# Binder design against Protein CBR-SCL-6

A phenylalanine projecting from a helix marked the site on the target, Protein CBR-SCL-6 from Caenorhabditis. The site also took in a second helical surface, a strand and a short loop.

Target sequence: MLISFFVLASFLLIGTECQFSSNTQQFIVDLHNSFRSKIATGTYSINETTKPTCSNMRKMSWDSSLATSAQTYANTCPTTHSNLAGTGENFYMRTTSANIGGLDVYGGSAAMAWQQEFQKFGWATNYFDMNLFNTGVGNATQMAWAKTSLVGCGVKNCGKDASGMNRVSVVCHYKPLGNYLDQMIYVSGFTCSQCPTGTACDQTTGLCG

Starting minibinder, 69 residues: MSYAEIYASATPEERAFYDRLRDRYGDEIEDYIDLFERLTGLGYSSFYNMLPNASNDQISETFEDWRDM

All structures and changes in binding described here were computed, and none was measured. A script chose the swaps and applied them to the current lead, which at first was the starting design.

Variant 1. L39K replaced a leucine in the binder's helix 3 whose backbone hydrogen-bonded to target Lys38. When it was introduced, predicted binding held steady, and the lead was unchanged. The lysine only grazed target Lys38 and Met112, suggesting that the lost hydrogen bond had mattered little.

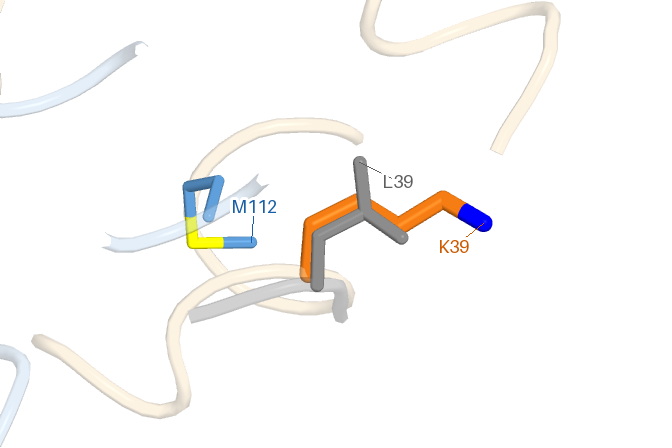
L39K beside target Met112, with the old side chain in gray, the new one in orange and the target in blue. The close-ups each come from a single predicted structure, whose polar contacts are dashed; the description keeps to bonds found in a majority of the models.

Variant 2. L42K changed a binder loop leucine that nestled against target Phe27, Asp30, Leu31 and Ser34. The swap greatly worsened predicted binding and was dropped. The lysine formed a salt bridge with Asp30 but left the other partners, and binder Thr40 lost its hydrogen bond to target Ser34. Neither the charge pair nor new contacts elsewhere seemed to repay the loss of nonpolar packing.

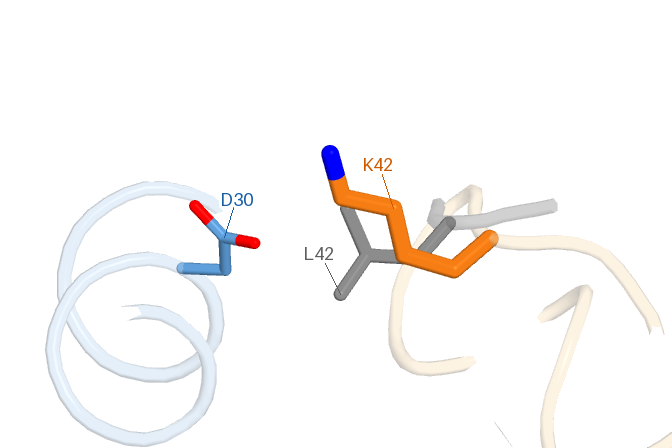
L42K near target Asp30, with the old binder laid onto the new pose.

Variant 3. N49V+Q58E altered two binder helices. Asn49 in helix 4 had brushed target Asn23 and Thr24. Gln58 in helix 5 had rested on target Ile100 and Val105, with hydrogen bonds to Tyr106 and the backbone of Gly101 and Gly102. This variant was the stronger predicted binder and became the current lead. Val49 lay against target Asn23 and Phe27, while Glu58 contacted Ile100 and Tyr106 and kept the bonds to Gly101 and Tyr106. Binder Pro52 lost its contact with target Asp104, and binder Glu61 its bond to Tyr106. Extra nonpolar cover for Phe27 may have helped, as may a charged acceptor beside the target loop, but neither swap could be credited alone.

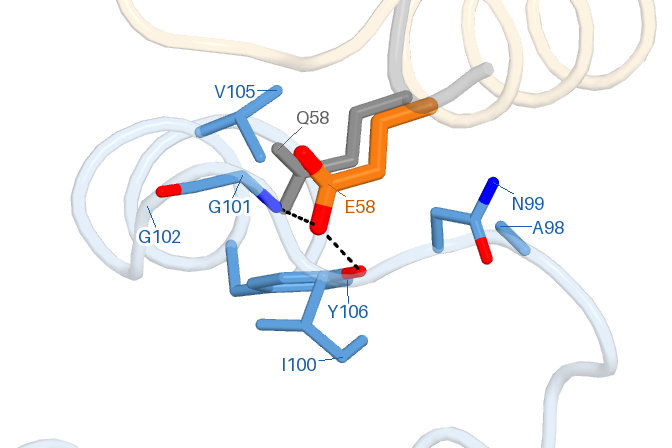
Q58E beside target residues Ala98 to Gly102, Val105 and Tyr106.

Variant 4. P52K removed a helix 4 proline that no longer had a consistent target contact. When it entered the current lead, predicted binding improved, and it was carried forward with N49V+Q58E. Lys52 made only glancing contact with target Asn23, too little to explain the gain. One possibility was that the helix benefited from losing proline, which cannot donate a backbone hydrogen bond.

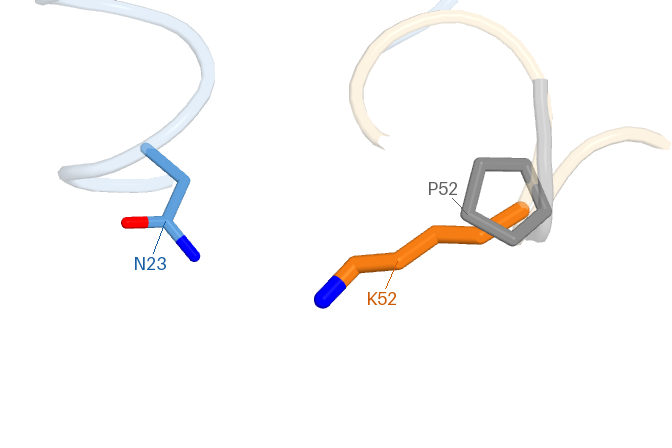
P52K shown with target Asn23.

Variant 5. A54H+M69K replaced a binder loop alanine lying on target Val105 and the terminal methionine, which met target Met112 and Gln116. The pair sharply worsened modelled binding and was discarded. The binder could not be placed reliably, so its new contacts were unknown. Histidine may have crowded Val105, or lysine may have brought charge to a nonpolar contact.

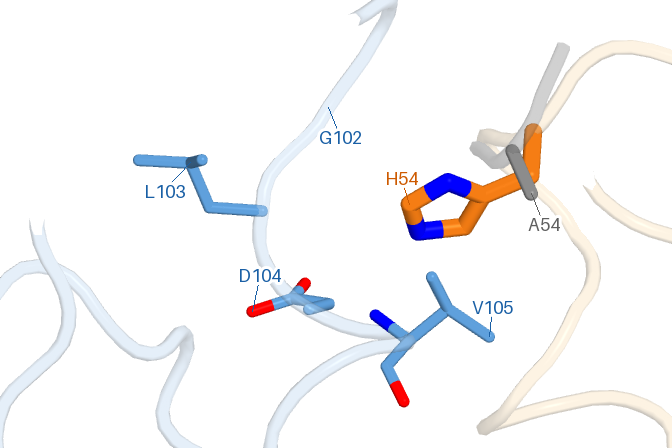
A54H with target residues Gly102 to Val105.

Variant 6. G41A+D57P changed a binder loop glycine that skimmed target Ser34 and Lys38, and a helix 5 aspartate resting against target Ala98. The variant was predicted to be a far weaker binder and was not kept. No dependable binding position emerged. The loop may have needed a backbone shape that only glycine adopts easily, or proline may have disturbed helix 5.

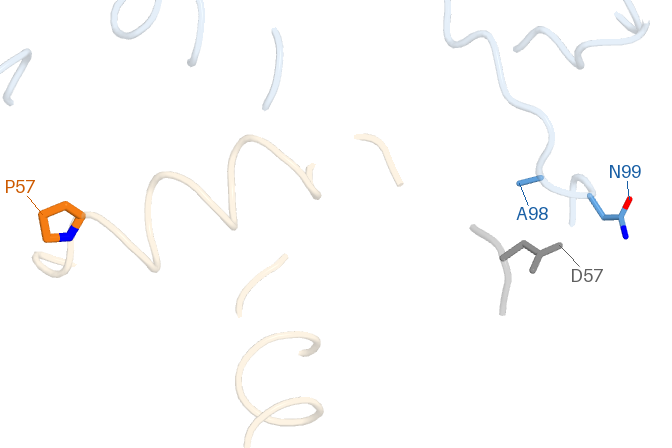
D57P near target Ala98 and Asn99, with the variant laid onto the earlier design's pose.

Variant 7. L39I revisited the helix 3 leucine, which now contacted target Met112 besides making its backbone bond to Lys38. With isoleucine in place, computed binding stayed level, and the lead kept leucine. Both interactions survived, as suited a side chain of similar size and character. Together with L39K, this suggested a tolerant position.

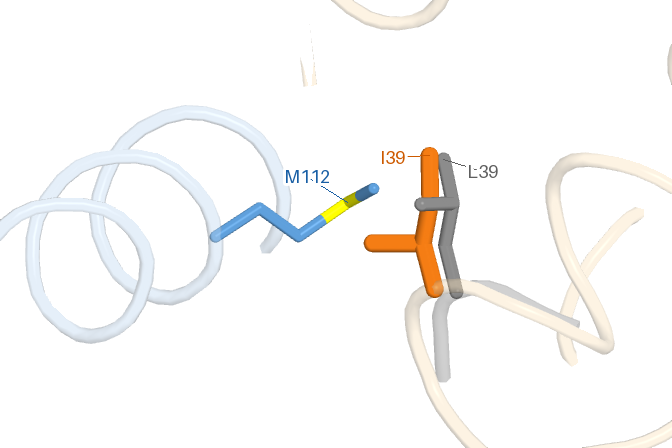
L39I next to target Met112.

Variant 8. T40D replaced a helix 3 threonine that sat against target Leu31 and Met112 and made a backbone hydrogen bond to Ser34. The swap reduced predicted binding by a large margin and was rejected. Asp40 retained only a faint contact with Ser34, and binder Leu42, Val49 and Met50 lost contact with target Ser34, Phe27 and Met112, respectively. A carboxylate was probably too costly to bury between nonpolar side chains, and the surrounding interface loosened.

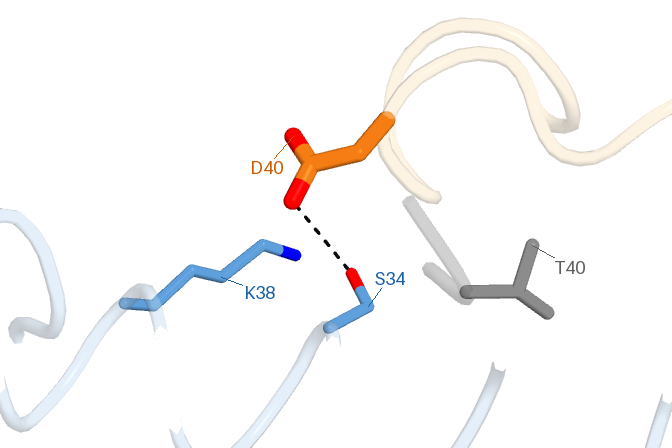
T40D with target Ser34 and Lys38, the old binder superimposed on the new pose.

Variant 9. E61H exchanged a helix 5 glutamate that formed a salt bridge with target Arg94 and a hydrogen bond with Thr96. The variant was predicted to be about as strong as the current lead, which stayed in place. Histidine lost the salt bridge, kept the Thr96 bond and leaned on target Ala98. That contact may have compensated, or binder Asp65, which also paired with Arg94, may have sufficed.

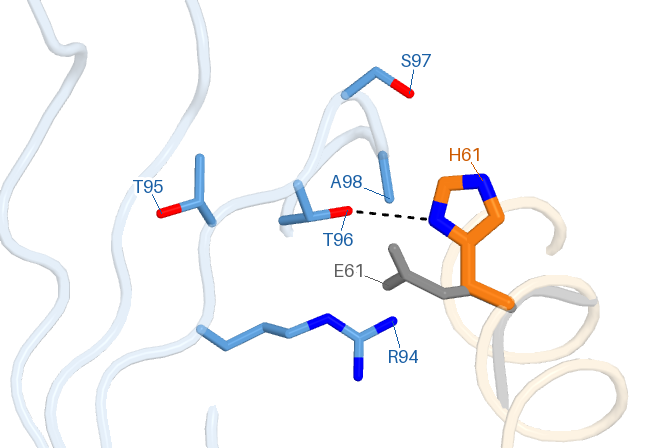
E61H alongside target residues Arg94 to Ala98.

Variant 10. M50E+M69S replaced two binder methionines. Met50 in helix 4 had spanned target Phe27, Val105, Gly108 and Met112, and Met69 had touched Met112 and Gln116. When both swaps were introduced, predicted binding fell steeply, and neither was retained. Glu50 reached only Phe27 and Val105, and Ser69 only Gln116. Uncovering target Met112 and putting charge on a nonpolar patch were plausible causes, though each swap's share was unknown.

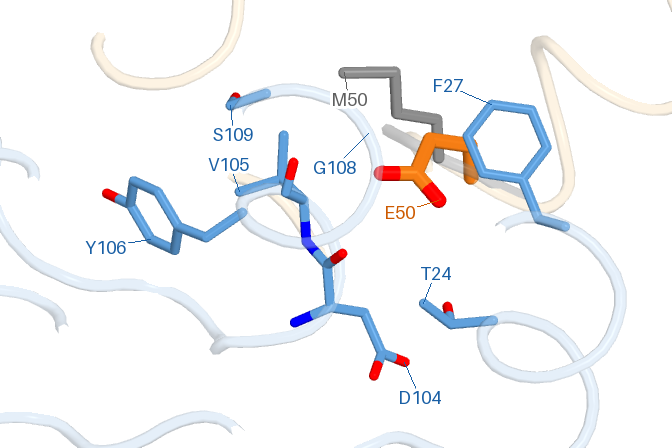
M50E among target residues including Phe27, Val105 and Gly108.

Variant 11. R38W changed a helix 3 arginine that scarcely reached target Lys38. The swap left modelled binding about the same and was not adopted. Tryptophan made equally slight contact, so its large ring apparently had little target surface within reach.

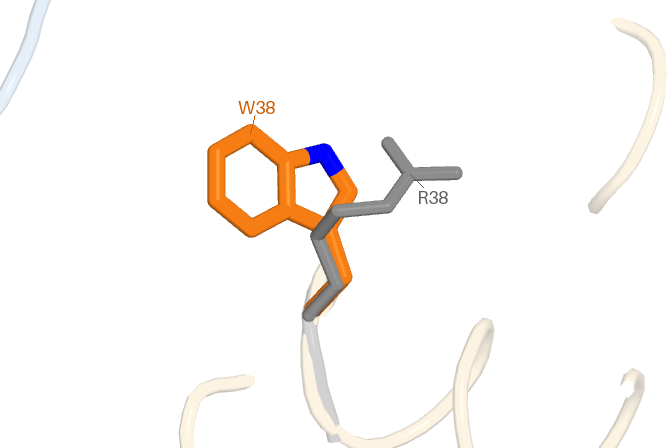
R38W, with no target residue close enough to be drawn.

Variant 12. G41W+D57N again altered the binder glycine at the edge of target Ser34 and Lys38 and the aspartate against target Ala98. The variant was a much weaker predicted binder and was set aside. Its placement was too uncertain to assign contacts. Since aspartate to asparagine preserves shape and variant 6 also removed Gly41, the glycine was a natural suspect. Both variants also removed the charge of Asp57, however, so the cause remained open.

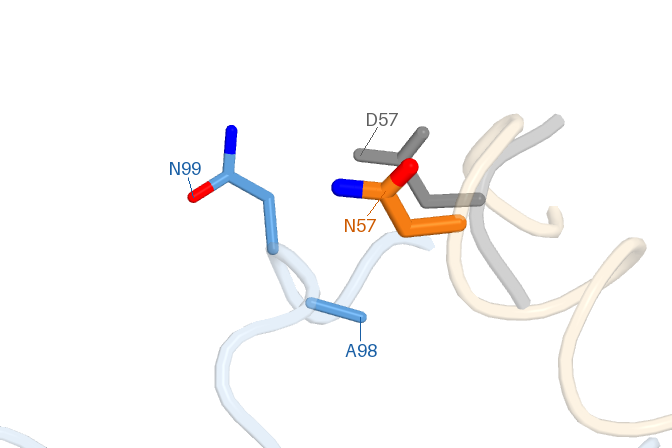
D57N beside target Ala98 and Asn99.

Variant 13. L42G+E58K removed the binder leucine covering target Phe27, Asp30, Leu31 and Ser34. It also reversed the charge of Glu58, which lay against target Asn99, Ile100 and Tyr106 and hydrogen-bonded to Tyr106 and the Gly101 backbone. With these swaps, computed binding declined severely, and the lead stood. No trustworthy arrangement of the complex was found. Glycine offers no side chain for packing and lysine's charged amine cannot accept hydrogen bonds, so either could have been responsible.

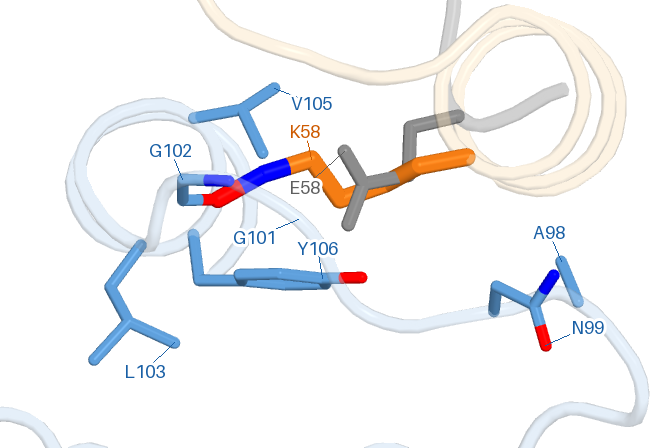
E58K with target residues including Asn99, Gly101 and Tyr106.

Variant 14. M69L changed the binder's terminal methionine, which rested on target Met112 and Gln116. The swap made little difference to predicted binding, and the lead kept methionine. Leucine held both contacts, suggesting that another nonpolar side chain of similar bulk could do the same job.

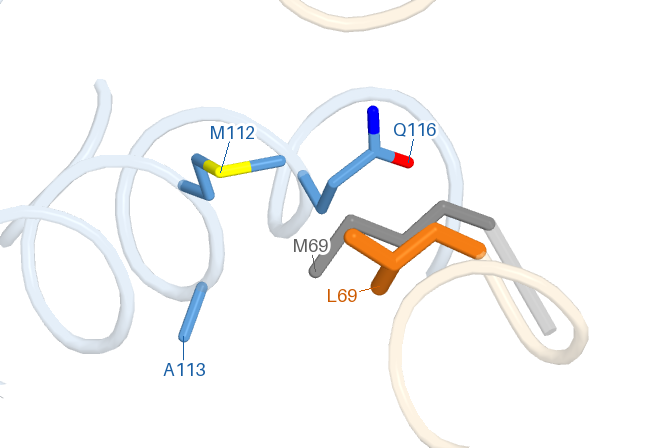
M69L near target Met112, Ala113 and Gln116.

Variant 15. K52P+E58Q restored two starting residues, replacing the binder lysine that grazed target Asn23 and the glutamate bonded to target Gly101 and Tyr106. The variant was the weaker predicted binder and was not kept. Gln58 recovered its original contacts, and binder Leu51 met target Val105 again, but binder Met50 lost Val105 and Met112. Poorer seating of Met50 may have contributed. The decline agreed with the benefit of P52K in variant 4, without showing whether position 58 added to it.

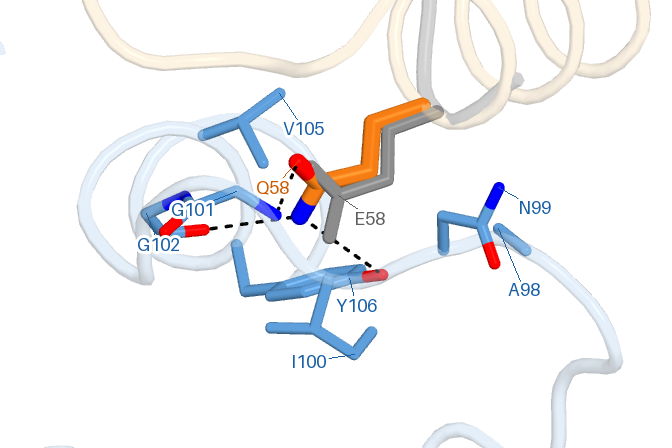
E58Q beside target residues Ala98 to Gly102, Val105 and Tyr106.

The best design overall was variant 4, carrying N49V+P52K+Q58E. It was predicted to bind far better than the start, and its interface was modelled with confidence.

Final sequence: MSYAEIYASATPEERAFYDRLRDRYGDEIEDYIDLFERLTGLGYSSFYVMLKNASNDEISETFEDWRDM

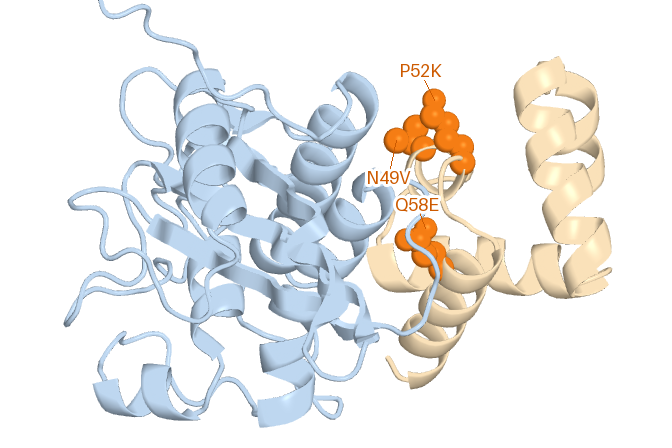
The whole final complex, with the target in pale blue, the binder in pale orange and the side chains changed by N49V+P52K+Q58E as orange spheres.

The predictions favored uncharged, closely fitting cover for target Phe27, Leu31, Val105 and Met112. The binder supplied it through compact Thr40 and nonpolar Leu42 and Met50, flanked by Phe36, Ser46, Val49, Ala54, Trp66 and either methionine or leucine at 69. Along the target's loop and strand, the favored design used polar contacts: binder Asn53 and Ser55 bonded to the loop backbone, Glu58 accepted hydrogen bonds from target Gly101 and Tyr106, and Glu61 and Asp65 paired with target Arg94. Lysine was preferred to proline at binder position 52, while 38, 39 and 61 tolerated the swaps tried without gaining from them.

The clearest things to avoid, by prediction, were aspartate at binder position 40 and lysine at 42, both charges on the nonpolar patch. On the weaker evidence of paired swaps, the predictions also favored keeping Gly41 and Asp57, a small residue at 54, nonpolar side chains at 50 and 69, and no positive charge at 58.